The target is an FHA domain-containing protein: MSVTFVMEFSDGQRVESSGSGVVGRNPVVHTPGTEFDDPASVELITVADDAKSVSRTHLAFGRYDDVFWVMDLGSANGTTITYPGEGTFACDPNTRHEVDPGSIVRFGNSSFVLSRR

The starting binder is a nanobody, numbered sequentially along its chain: EVQVVESGGGLVQPGGSLRLSCAASGFTFSFSGYTVAWYRQAPGNQHERVAIITDNGKTRYRDSVKGRFTISRDNAKNTGYLQMNSLKSEDTAVYYCATAFKGESWPFDGRRYWGQGTQVTVSS

All structures and binding effects described here are computed predictions, and none is an experimental measurement.

## Candidate 1: W106L

Taken alone, W106L is predicted to make the binder hold the target less tightly than the starting design, our initial baseline. In CDR3, W106 lies against target W69 and R96, whereas the leucine variant cannot be placed on the target with confidence. An indole offers a broad face to both aromatic and arginine side chains, and leucine is probably too small to replace it. The tryptophan stays.

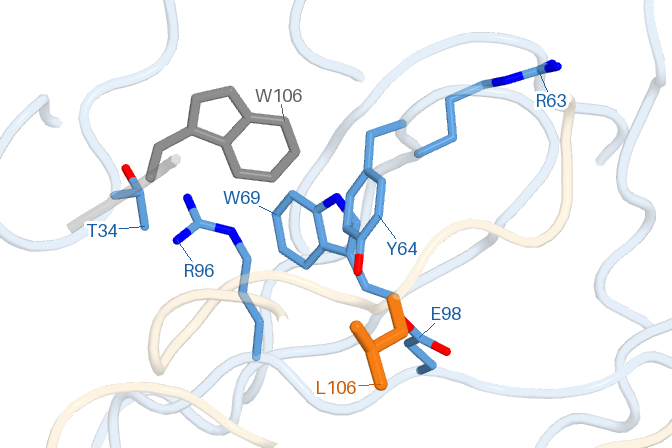
W106L laid onto the baseline pose near target W69 and R96, with the old side chain gray, the new one orange and target residues blue. Only one of the repeated predictions is pictured each time, with dashes for its possible hydrogen bonds; the text goes by what most predictions agree on, which may be fewer bonds.

## Candidate 2: D55Y

As a result of D55Y, predicted affinity decreases, and the substitution is dropped. D55 sits in CDR2 and has no consistent contact with the target, so no lost interaction explains why the variant fails to settle into a reliable pose. A bulky ring may be hard to accommodate in this part of the loop.

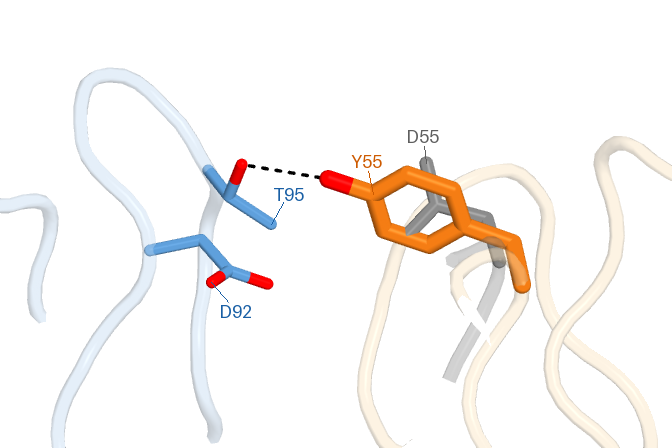
D55Y, shown with target D92 and T95.

## Candidate 3: R111Y

Consider R111Y, in CDR3. Relative to the baseline, modelled affinity is lowered, so the arginine is kept. R111 only grazes target Y64, and with tyrosine the binding mode becomes uncertain. So slight a contact explains little, although losing a positive charge could matter against a site this rich in acidic residues.

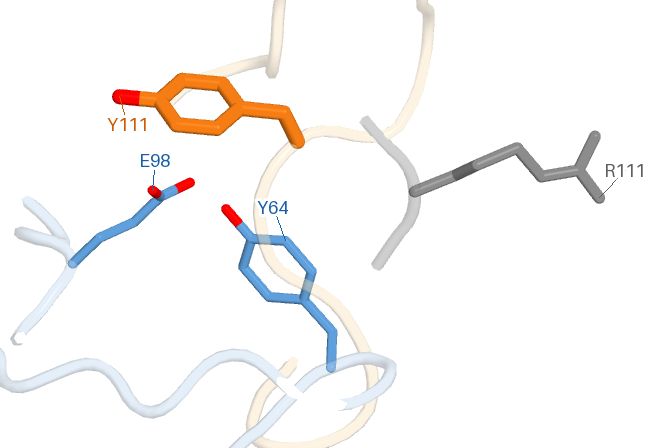
R111Y superposed on the baseline pose, with target Y64 and E98.

## Candidate 4: G103D/S105I

The G103D/S105I variant is expected to bind less tightly than the baseline and is set aside. Both positions are in CDR3, where G103 brushes target N94 and S105 has no regular partner. The variant has no dependable pose to inspect. Replacing glycine may restrict the loop, and an added carboxylate may be unwelcome at an acidic site, but the isoleucine could equally be responsible.

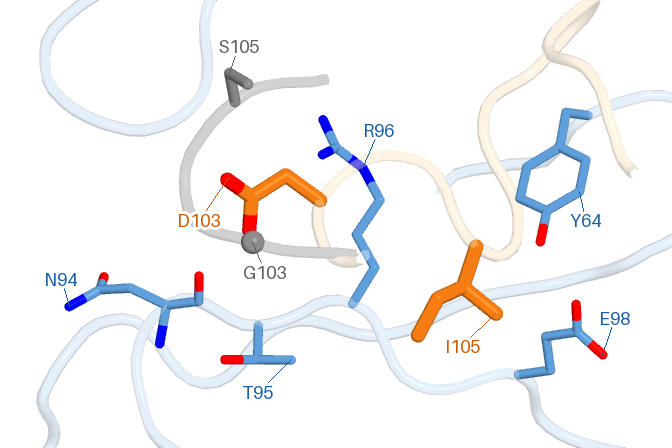
G103D/S105I laid onto the baseline pose, with target Y64, N94, T95, R96 and E98.

## Candidate 5: K58M/G103V

With K58M/G103V, computed affinity falls, and neither substitution is kept. In the baseline, K58 of CDR2 forms a salt bridge with target D92, and binder G103 just reaches target N94. The variant's placement is unresolved. Methionine retains much of lysine's length without its charge, which suggests a cost from losing the ion pair, though valine may also strain CDR3.

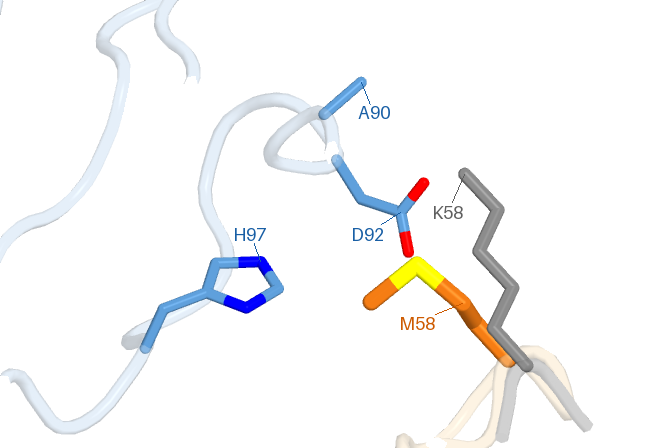
K58M, shown with target A90, D92 and H97.

## Candidate 6: R112F

Take R112F, near the end of CDR3. Predicted affinity is lower than for the baseline, which stands. R112 makes a salt bridge with target E98, and no convincing complex emerges with phenylalanine. A neutral ring cannot replace a guanidinium as the partner of a carboxylate, so the missing charge pair is the likely cause.

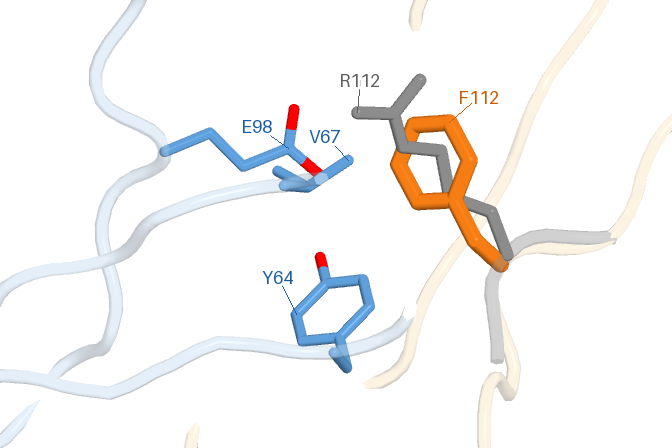
R112F overlaid on the baseline pose, with target Y64, V67 and E98.

## Candidate 7: R60D/G110L

Taken as a pair, R60D/G110L is predicted to loosen binding and is not carried forward. R60 in CDR2 rests against target Y83, E86 and F89 and forms a salt bridge with that glutamate, while G110 in CDR3 skims target Y64. The variant lacks a trustworthy pose. Aspartate would shorten the side chain and bring like charges together, a plausible penalty, but its effect cannot be separated from the leucine's.

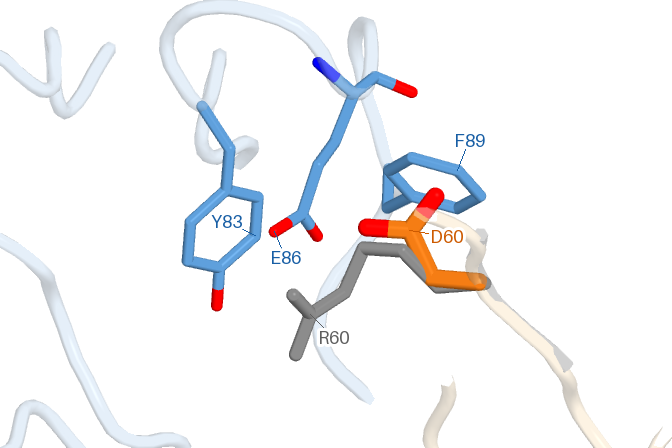
R60D laid onto the baseline pose, with target Y83, E86 and F89.

## Candidate 8: K58H

As a result of K58H, modelled affinity decreases, so the lysine remains. The baseline's salt bridge from K58 to target D92 gives way to a poorly defined complex, this time with no second substitution involved. Histidine is shorter and mostly uncharged at neutral pH. A need for a long, positive side chain would fit both this result and the one involving methionine.

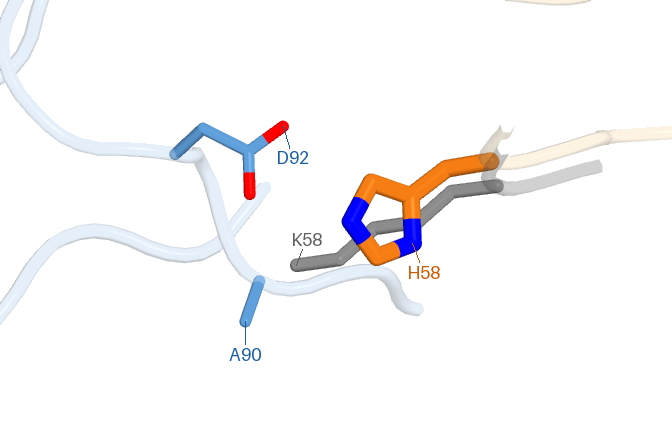
K58H, shown with target A90 and D92.

## Candidate 9: R112V

Consider R112V. Expected affinity is lowered, and the baseline is unchanged. Valine has neither the reach nor the charge for arginine's salt bridge to target E98, and the variant is not reliably positioned. Since a small hydrophobic residue and a large one both lose ground, size alone seems not to be the issue.

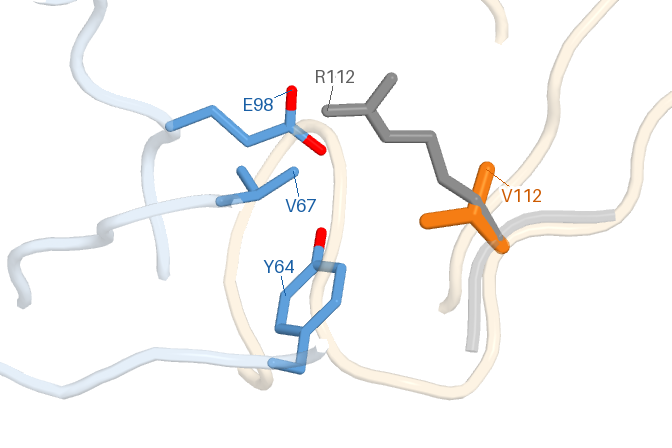
R112V superposed on the baseline pose, with target Y64, V67 and E98.

## Candidate 10: W106D

On its own, W106D is predicted to weaken binding and is discarded. Where tryptophan leans on target W69 and R96, aspartate yields no clear binding mode. Like leucine, it removes the large aromatic surface, which is probably the shared problem. It also adds negative charge against an already acidic site.

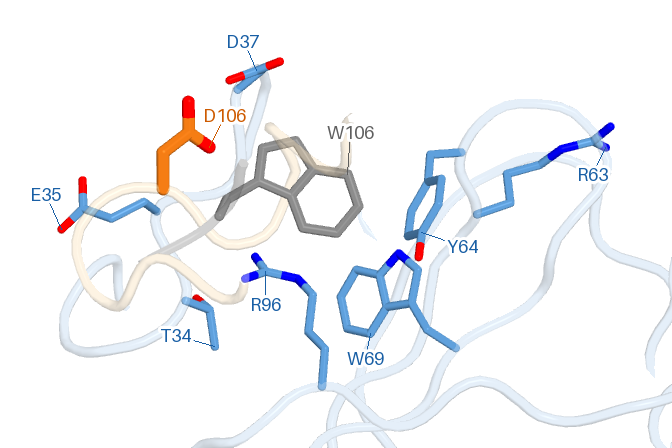
W106D laid onto the baseline pose, with target residues including E35, D37, W69 and R96.

## Candidate 11: G103K/R112Y

Following G103K/R112Y, computed affinity declines, and both substitutions are dropped. The baseline has a glancing contact from G103 to target N94 and the salt bridge from R112 to target E98, while the variant's contacts cannot be assigned. The net charge of CDR3 is preserved, which hints that the location of the charge matters, although losing the glycine may carry its own cost.

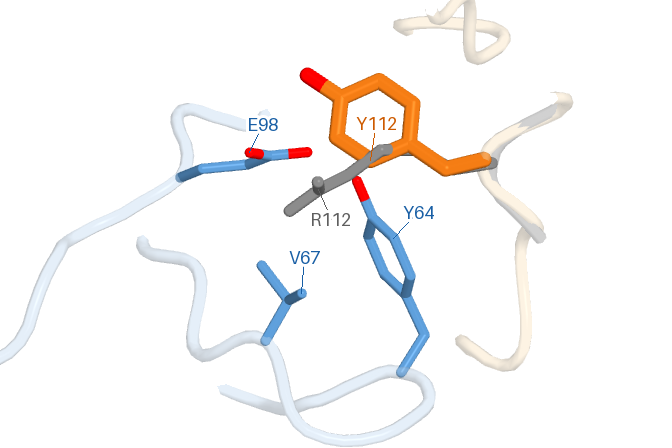
R112Y overlaid on the baseline pose, with target Y64, V67 and E98.

## Candidate 12: E104R/R112E

Take E104R/R112E, a charge swap within CDR3. Predicted affinity is reduced, so the starting design remains the baseline. E104 makes only marginal contact with target N94 and R96, whereas binder R112 pairs with target E98. The swap gives no credible pose. A glutamate facing target E98 should be repelled, though the new arginine's share in the result is unknown.

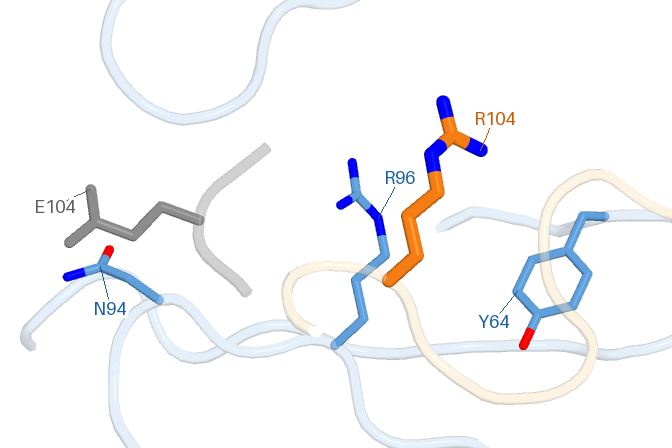
E104R laid onto the baseline pose, with target Y64, N94 and R96.

## Candidate 13: D55S/E104A

The D55S/E104A variant is predicted to bind more tightly and becomes the baseline. Binder position 55 has no persistent target contact as either aspartate or serine. At 104, light contacts with target N94 and R96 become light contacts with target G33, M71 and N94.

The clearer changes are nearby: binder G103 gains a backbone hydrogen bond to target R96, and binder W106 gains packing against target S20 and E35. Removing two carboxylates may ease repulsion from the acidic site, and the smaller alanine may let CDR3 settle closer. Neither substitution can be credited individually.

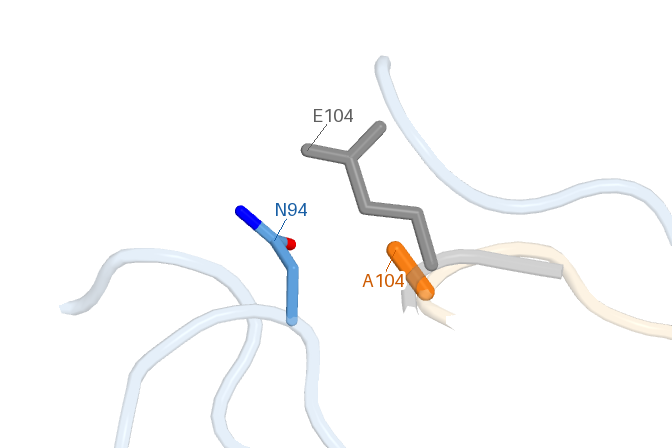
E104A, shown with target N94.

## Candidate 14: N56S

As a result of N56S, predicted affinity increases, and the serine joins the baseline. In CDR2, N56 scarcely meets target D92, but S56 forms a hydrogen bond with it. The shorter side chain presumably puts its hydroxyl at a better distance from the aspartate.

CDR3 also shifts. Binder W106 leaves target S20 and W69 for target D37, which loses its packing with binder P107. The tryptophan's original contact with target W69 therefore appears dispensable.

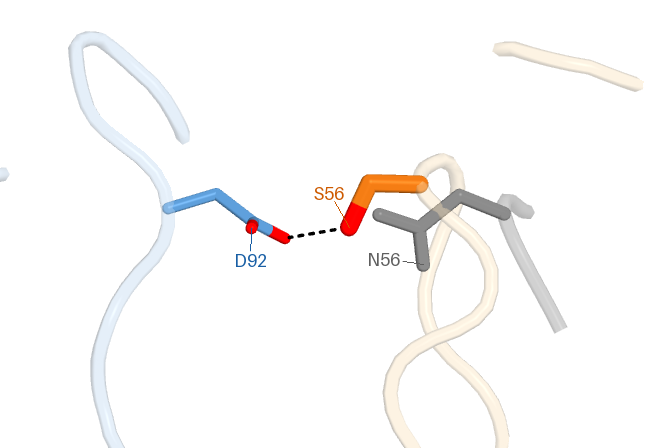
N56S, shown with target D92.

## Candidate 15: S105A

Consider S105A. Modelled affinity is neither appreciably raised nor lowered, and the baseline keeps its serine. S105 now lightly touches target R96, whereas alanine has no stable contact, and binder W106 loses packing against target F36. The hydroxyl at this CDR3 position seems to contribute little.

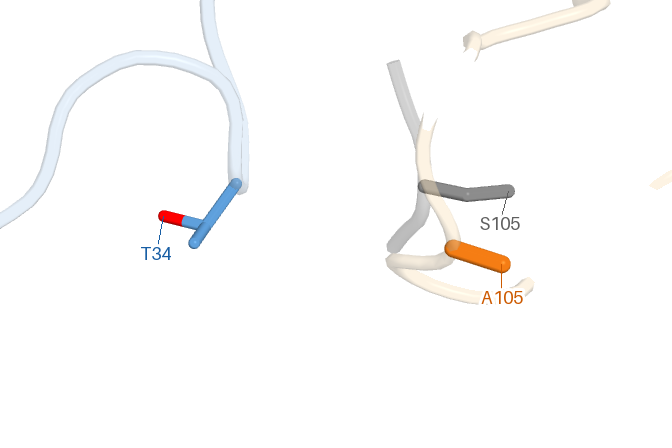
S105A, shown with target T34.

## Candidate 16: K102T

Taken alone, K102T is predicted to make binding far tighter, and this variant becomes the baseline. Before the substitution, K102 in CDR3 lies along target R96 and E98 and forms a salt bridge with the latter. Threonine trades these contacts for a hydrogen bond between its own backbone and that of target R96. In the binder's framework, K66 also gains a hydrogen bond to the backbone of target E86.

Beta-branched threonine favors an extended backbone and may hold the loop in register for main-chain pairing. The lysine's salt bridge may have been worth little if binder R112 already satisfies target E98.

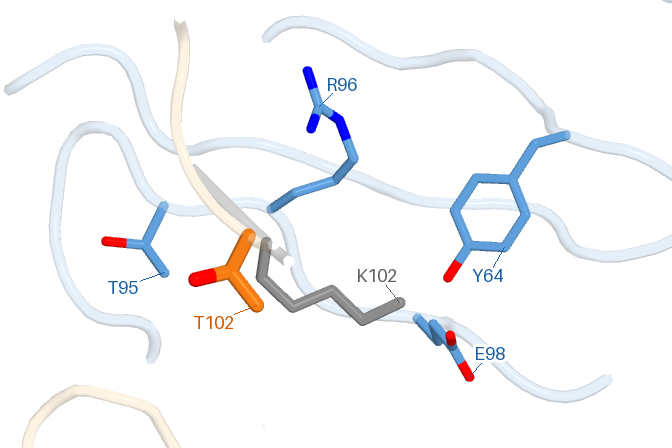
K102T, shown with target Y64, T95, R96 and E98.

## Candidate 17: R60V/W106Y

With R60V/W106Y, computed affinity drops sharply, and neither substitution is kept. Binder V60 still contacts target Y83, E86 and F89, but lacks arginine's hydrogen bond to the tyrosine and salt bridge to the glutamate. Binder W106 sits against target E35 and D37, whereas its replacement only brushes these and target F36. The bond from binder K66 to the target E86 backbone also disappears. Both CDR2 and CDR3 lose interactions, so either could account for much of the decline.

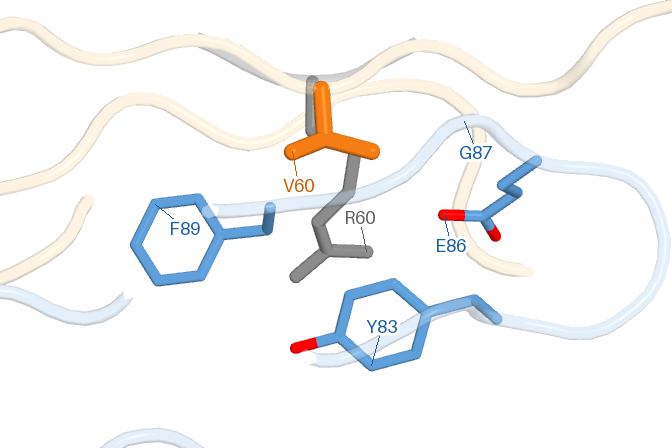
R60V, shown with target Y83, E86, G87 and F89.

## Candidate 18: R60G

Consider R60G. Relative to the baseline, predicted affinity is greatly lowered, and the arginine stays. Its packing, hydrogen bond and salt bridge across target Y83, E86 and F89 shrink to a faint contact with the phenylalanine, and binder K66 again loses its hydrogen bond. New packing of binder R49 against target Y83, and of binder T102 against target T95, does not compensate. This single substitution isolates position 60, where arginine apparently suits the patch by offering both a long packing surface and a charged tip.

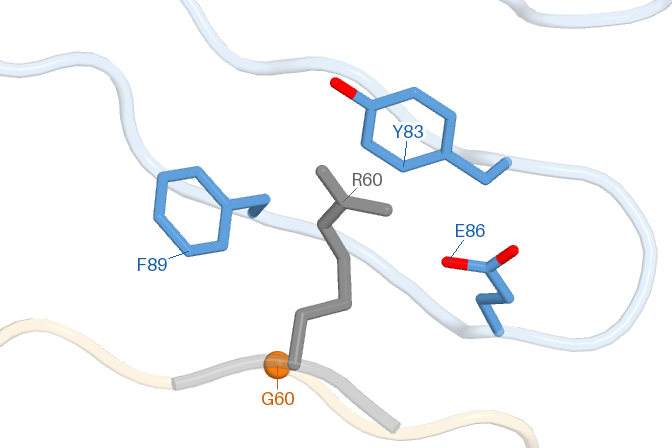
R60G, shown with target Y83, E86 and F89.

## The best design and what the target wants

Candidate 16, carrying D55S/N56S/K102T/E104A, is the best design, with a confidently modelled interface and far stronger predicted binding than the start: EVQVVESGGGLVQPGGSLRLSCAASGFTFSFSGYTVAWYRQAPGNQHERVAIITSSGKTRYRDSVKGRFTISRDNAKNTGYLQMNSLKSEDTAVYYCATAFTGASWPFDGRRYWGQGTQVTVSS

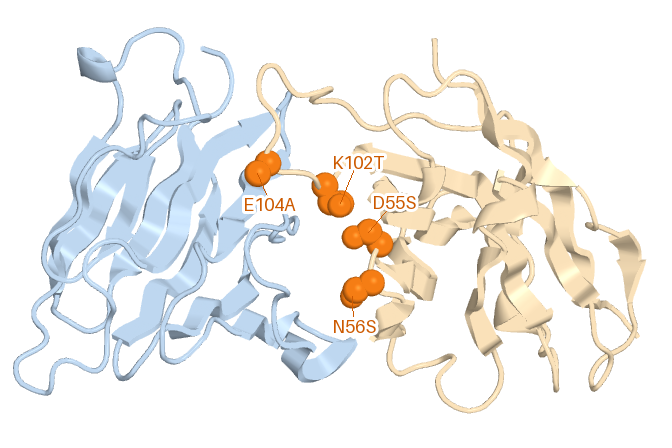
The whole final complex, with the target pale blue, the binder pale orange and side chains that differ from the start as orange spheres.

The predictions favor long, positive side chains placed opposite the target's carboxylates. Binder K58 pairs with target D92, binder R112 with target E98, and binder R60 with target E86 while also covering target Y83 and F89. Tryptophan is the preferred residue among those tried at binder position 106, where it ends up against target E35 and D37.

Other modelled contacts are untested by substitution. In the framework, R49 forms salt bridges with target E86 and D100, while binder D63 and K66 hydrogen-bond to the target backbone at G85 and E86, respectively. Binder T54 rests on target F89, and binder F108 on target Y64 and R96.

Between these anchors, the predictions favor small, neutral binder residues: serine at 56 to bond with target D92, and threonine at 102 and glycine at 103 for backbone bonds to target R96. Serine at 55 and alanine at 104 are supported only as a pair, with the alanine finally lying against target M71. The predictions argue against bulk at 55, shrinking the tryptophan, and neutralizing or reversing the charges at 58, 60 and 112. Positive charge is not favored everywhere, however, since at 102 a threonine that pairs with the target's backbone does far better than a lysine with a salt bridge.